The binder covers a largely hydrophobic surface of an arthropod L-xylulose reductase, where a β-strand runs between helices. All structures and binding effects here are computed, and none has been checked by experiment.

Target sequence: MKARGKGGSIVNLSSVAGMIGIKDHLVYGATKAALDNMTKVWALELGPHNIRVNSVNPTVTLTEMGEVGWSDPAVRDPWLAQHPLRRFCQPHDVAHTVLYLLSDKSDMITGAILPIDGGLTCV

Starting binder, 70 residues: MTIKEAVREQLKEAEVLKERLGVPVNFIVRDDDTGEVFYGSDSDDDFAKLSPEQQAIVQAVRRLGARLLR

A model of the two together, with the target as the first chain:
Amino acid sequence: MKARGKGGSIVNLSSVAGMIGIKDHLVYGATKAALDNMTKVWALELGPHNIRVNSVNPTVTLTEMGEVGWSDPAVRDPWLAQHPLRRFCQPHDVAHTVLYLLSDKSDMITGAILPIDGGLTCV
Amino acid sequence: MTIKEAVREQLKEAEVLKERLGVPVNFIVRDDDTGEVFYGSDSDDDFAKLSPEQQAIVQAVRRLGARLLR
Repeated sequence: MKARGKGGSIVNLSSVAGMIGIKDHLVYGATKAALDNMTKVWALELGPHNIRVNSVNPTVTLTEMGEVGWSDPAVRDPWLAQHPLRRFCQPHDVAHTVLYLLSDKSDMITGAILPIDGGLTCV
Repeated sequence: MTIKEAVREQLKEAEVLKERLGVPVNFIVRDDDTGEVFYGSDSDDDFAKLSPEQQAIVQAVRRLGARLLR
């Protein structure tokens, strides 16, 4: 039997748009929903190789260059109000969770579809 | 199978979605054999295809990961 690698971790960059319907995100949301199901299948198939596969599903993530359709207060403010924490992600909010899922502290986590969304999708 | 081989196969399997739907599939990988953390491939060209939000997330992982992975 050939020696197996030590494995690893894959974190797919998904979105809340794959979990709930969001205006003007038809194709984007469909792709992210498909990615989340692919995450589950890959986790199943790659687990025997010690490879974990998870998705993170952020809400709006604010960037310095962030023209993501949410900069208009008339659009942004009603959407923001639907978040229990009343704020969008910063890049580090997502990065901390990604690093956790990449680390050995999450060795029993595979196939997870994990919202990082200030509670948006739980209500 | 190695994680790099798995990543290459995932990219092939995902290519149909990208070609049909126009939305790239993006991921961040840790290779436990080497400790390397990378975006889906070793190519900076793949990074340029990410949305600004996803670029910012990958950059944050790289910066924070360099400080935390010892």

The binder's strand pairs with target S9 through L13. Its first helix lies against target M38, W42 and L46, and its second against target P91 through L99. Each variant is compared with the parent, the best design so far.

## Variant 1: R30L

Binder strand residue R30 makes a backbone hydrogen bond with target S9 and touches L102. R30L: keep or toss, binding-wise?

Result: Either. Predicted binding is unaffected, and the parent stays. Leucine preserves both contacts, suggesting that neither requires arginine.

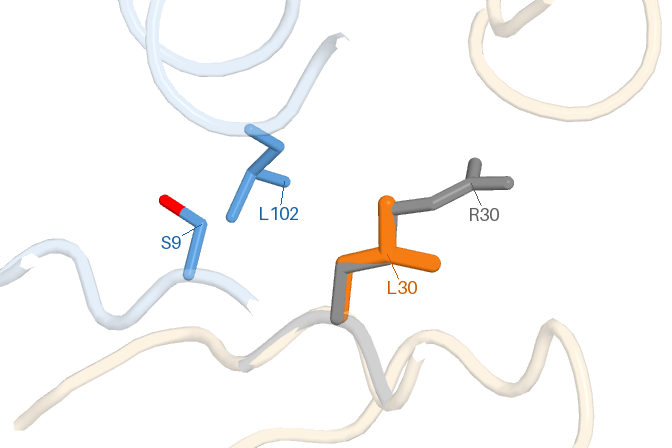
R30L beside target S9 and L102, with the old side chain gray, the new one orange and target residues blue. Throughout, dashed lines are the polar contacts of just the one model drawn; a bond that most other predictions lack is treated as absent in the text.

## Variant 2: D31A+D32Y

Binder D31 grazes target G7, while loop residue D32 meets target G7 and G8. Is the interaction likely to be reinforced by D31A+D32Y?

Result: No, likely left as is, and neither swap is retained. Tyrosine reaches target R4 and N50 and hydrogen-bonds to R52 and the G8 backbone, without evident benefit.

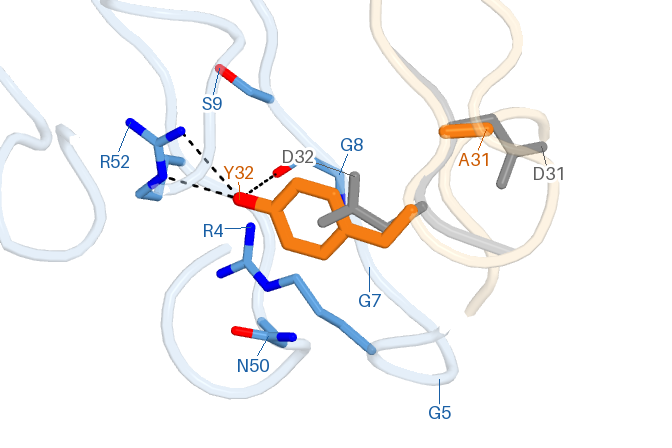
D31A+D32Y near target R4, G7, G8, N50 and R52.

## Variant 3: G65L

G65, in the binder's second helix, brushes target L99. Is G65L expected to increase affinity?

Result: No; no change is expected, so glycine stays. Binder L65 and L64 both settle against target L99, but this extra packing appears to add little.

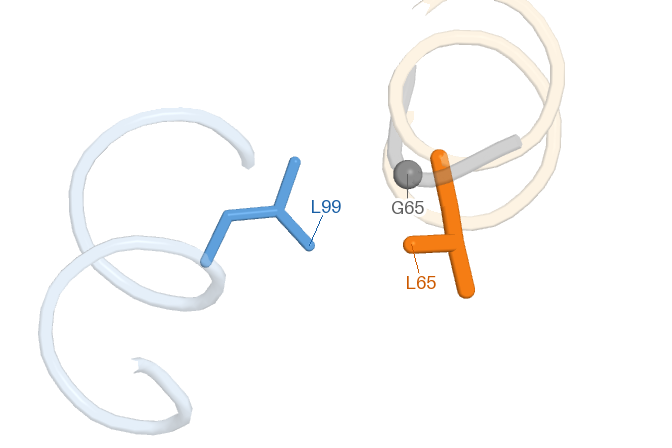
G65L beside target L99.

## Variant 4: D32R

Binder D32 rests against target G7 and G8, with a backbone hydrogen bond to G7. D32R: keep or toss?

Result: Keep; predicted binding improves, and this becomes the parent. Arginine retains the backbone bond, touches target K6 and forms salt bridges with target D104 and D107. Binder R30 also pairs with D104. A positive charge probably suits this acidic patch better than aspartate or neutral tyrosine.

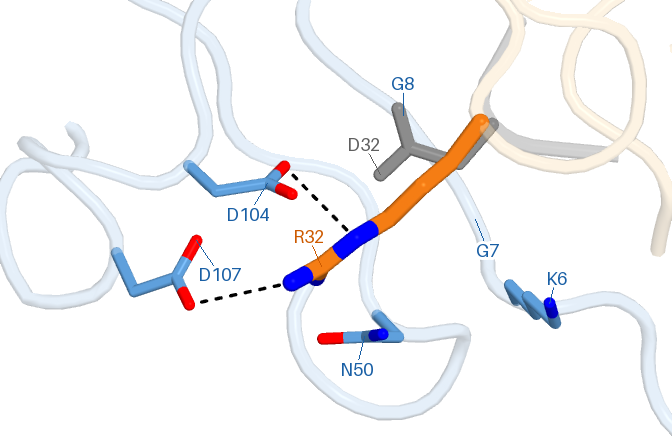
D32R with target K6, G7, D104 and D107.

## Variant 5: E9Y

E9, in the binder's first helix, has no lasting target contact. Is E9Y likely to reinforce the interaction?

Result: No, it is likely unchanged, and the parent stands. Tyrosine hydrogen-bonds to target E45, perhaps merely replacing a bond to water.

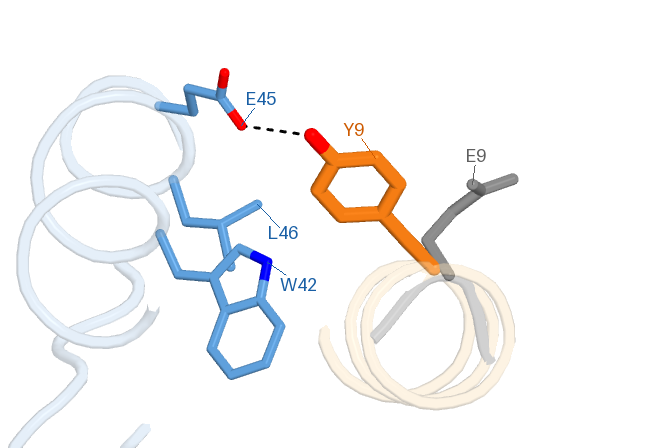
E9Y near target W42, E45 and L46.

## Variant 6: D31L+A60I

Binder D31 skims target G7, and A60, in the binder's second helix, sits against target P91. Is D31L+A60I expected to increase affinity?

Result: No; a decrease is expected, and both are dropped. L31 remains peripheral. Binder I60 adds target H92 and A95, while binder I57 loses target T61 and binder L17 loses target M38. A β-branched side chain may fit this helix poorly, though either swap could be responsible.

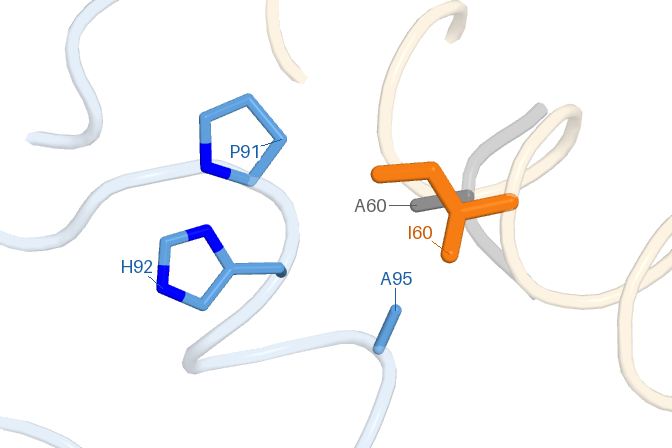
A60I against target P91, H92 and A95.

## Variant 7: P52H+I57F

In the binder's second helix, P52 lightly touches target T63, and I57 lies against target T61 and V94. P52H+I57F: keep or toss?

Result: Toss; modelled binding worsens. H52 finds no steady partner, F57 meets target V94 and A95, and binder A60 loses target P91. The bulky ring may displace the helix, but its effect cannot be separated from losing proline.

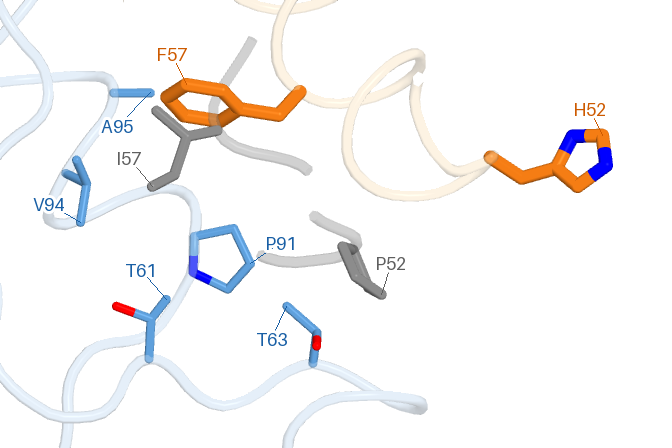
P52H+I57F near target T61, T63, V94 and A95.

## Variant 8: A14E

A14, in the binder's first helix, just reaches target M38. Is the interaction likely to be reinforced by A14E?

Result: No, likely undermined, so alanine stays. Glutamate only grazes target N12, L35 and M38, and binder L17 trades target M38 for A34. An unpaired charge is probably costly in these mostly nonpolar surroundings.

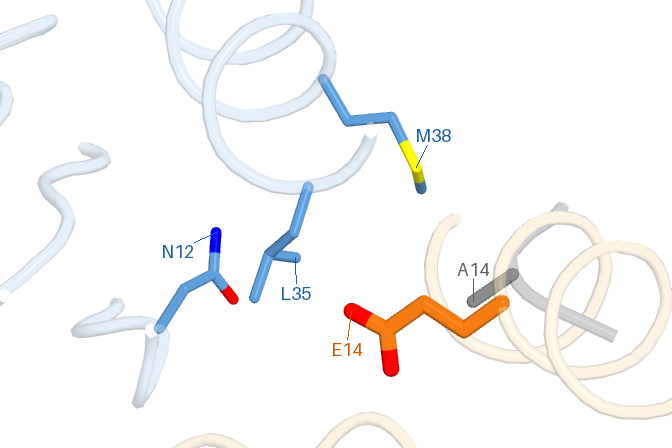
A14E near target N12, L35 and M38.

## Variant 9: Q10M

Q10, in the binder's first helix, contacts target I10 and W42 and hydrogen-bonds to target N12. Is Q10M expected to increase affinity?

Result: Yes, an increase is expected, making this the parent. Methionine gives up the hydrogen bond but nestles among target I10, W42 and L46. Binder V7 also gains target I10. A flexible, nonpolar side chain seems a better match for this hydrophobic cluster than an amide.

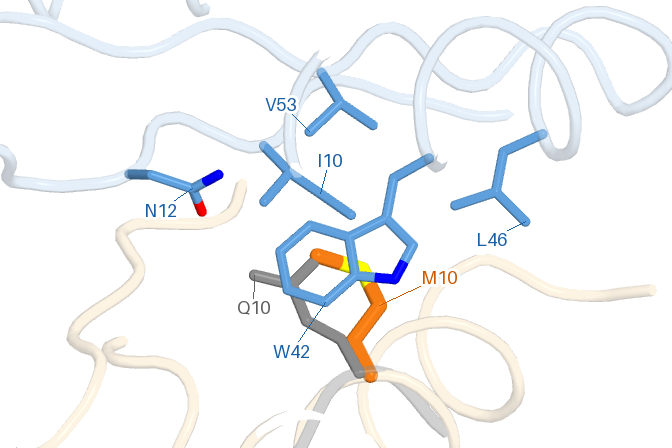
Q10M among target I10, N12, W42 and L46.

## Variant 10: M1A

The binder's first residue, M1, leans on target H49. M1A: keep or toss, binding-wise?

Result: Either. Computed binding is about the same, and methionine stays. Alanine scarcely reaches target H49, suggesting that this contact contributes little.

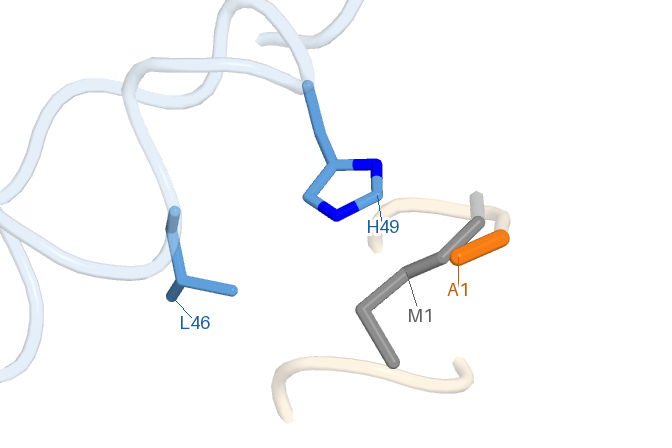
M1A near target L46 and H49.

## Variant 11: A60E+R63P

Binder A60 touches target P91, while R63, in the same binder helix, has no stable target contact. Is A60E+R63P likely to reinforce the interaction?

Result: No, it is likely undermined, and both are discarded. E60 contacts target P91, H92 and A95, and binder I57 loses target T61. Proline may distort the helix, or glutamate may be costly to shield from water; neither effect is isolated.

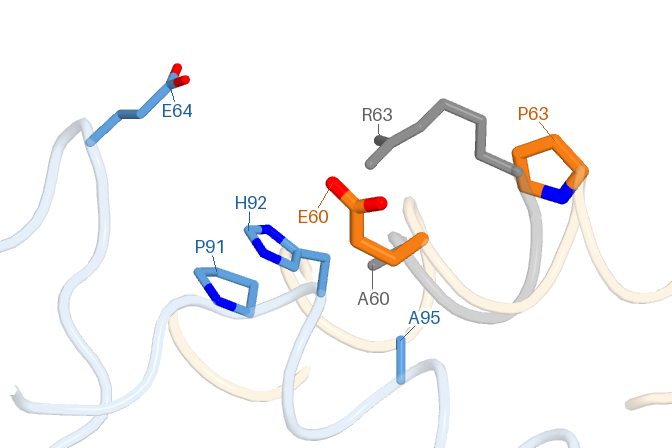
A60E+R63P with target E64, P91, H92 and A95.

## Variant 12: M1N

Binder M1 still rests on target H49. Is M1N expected to raise affinity?

Result: No; no change is expected, and the parent remains. Asparagine makes no persistent target contact, which again suggests a tolerant position.

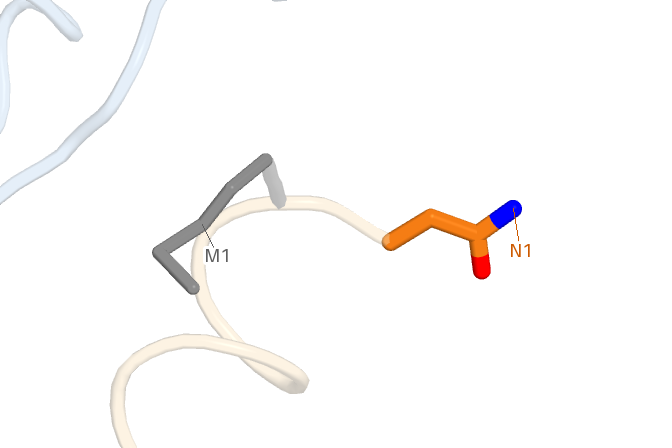
M1N, with the old binder overlaid on the new pose and no target residue near enough to draw.

## Variant 13: F27I+A60L

Binder strand residue F27 contacts target I10, N12 and W42, and binder A60 meets target P91. F27I+A60L: keep or toss?

Result: Keep; predicted binding improves, and both enter the parent. I27 holds target I10 and N12 but releases W42. L60 lies against target H92 and A95, while binder I57 picks up target P91.

Isoleucine generally favors strands and leucine helices, which could explain the contrast with the A60I variant, though neither swap can be credited alone. Binder I57 loses target T61 here too, so that loss by itself does not explain the earlier outcomes at position 60.

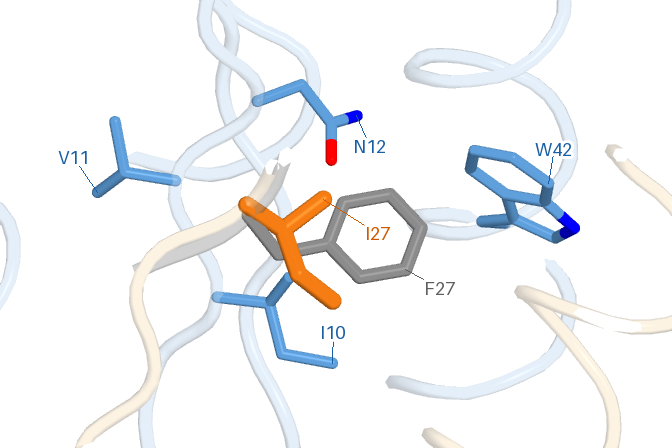
F27I beside target I10, V11, N12 and W42.

## Variant 14: P24L

P24, in the loop before the binder's strand, brushes target K32. Is the interaction likely to be reinforced by P24L?

Result: No, likely undermined, so proline stays. Leucine makes similarly faint contact, while binder L17 loses target L35 and M38. Proline's rigidity may help position the first helix.

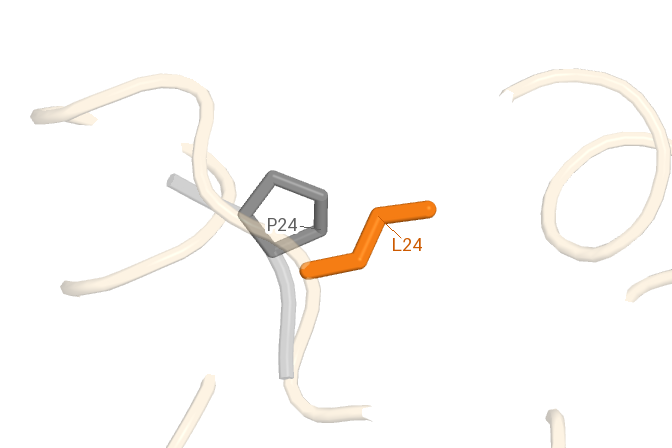
P24L, with no target residue close enough to show.

## Variant 15: E9Y

Binder E9 still lacks a steady target partner in the current parent. Is E9Y expected to increase affinity here?

Result: No; no change is expected, and glutamate stays. Tyrosine now only grazes target E45. The similar outcome with and without the hydrogen bond suggests that it matters little.

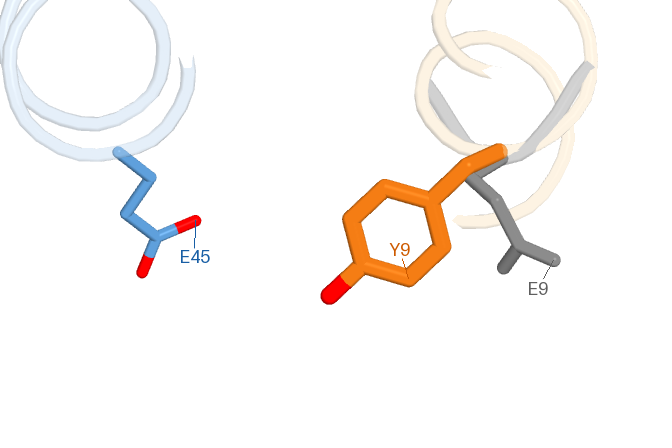
E9Y beside target E45.

## Variant 16: L17I

L17, in the binder's first helix, fits against target T31, L35 and M38. L17I: keep or toss, binding-wise?

Result: Toss; predicted binding worsens greatly. Isoleucine retains only target M38. Although the same size as leucine, it branches nearer the backbone and probably cannot span this stretch of target helix.

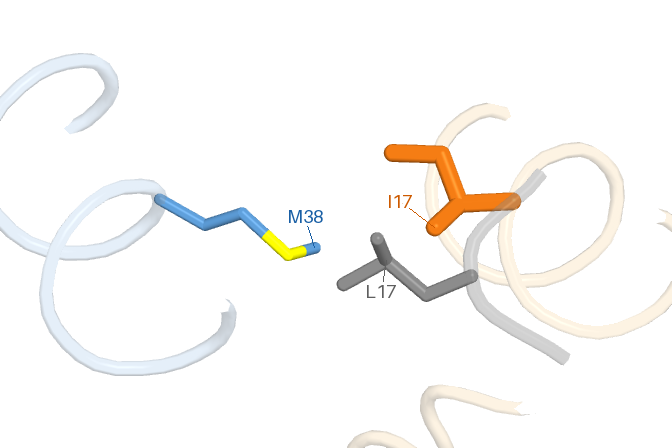
L17I beside target M38, with the old binder overlaid on the new pose.

## What the target wants

The best design carries Q10M+F27I+D32R+A60L and is predicted to bind far better than the start, with a confidently modelled interface.

Final sequence: MTIKEAVREMLKEAEVLKERLGVPVNIIVRDRDTGEVFYGSDSDDDFAKLSPEQQAIVQLVRRLGARLLR

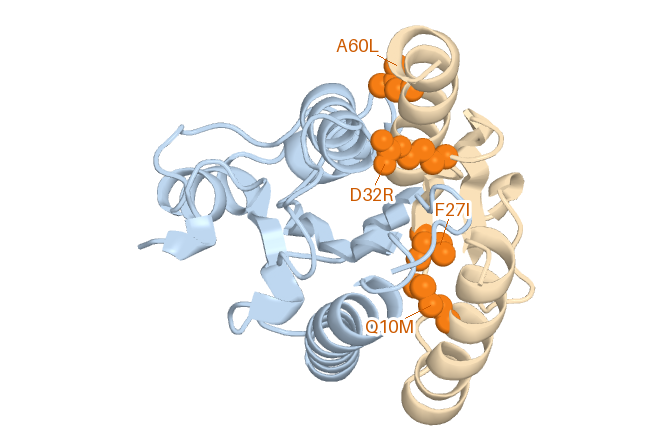
The final complex, with the target pale blue, the binder pale orange and side chains that differ from the start as orange spheres.

The predictions favor a binder strand whose N26, I28 and R30 backbones pair with target L13, V11 and S9, flanked by hydrophobic helical faces. On the first helix, they favor flexible, nonpolar M10 against target I10, W42 and L46, and leucine at 17 against target T31, L35 and M38. On the second, aliphatic binder I57, L60 and V61 cover the target helix from P91 to L99, with L60 supported only alongside binder I27. A positive charge at binder 32 complements target D104.

The tested swaps at binder 1, 9, 30 and 65 make little predicted difference. The models disfavor glutamate at binder 14, leucine in place of binder P24 and especially isoleucine at binder 17. Paired swaps also caution, less conclusively, against a bulky ring at 57, isoleucine or glutamate at 60, and proline at 63 in the binder's second helix.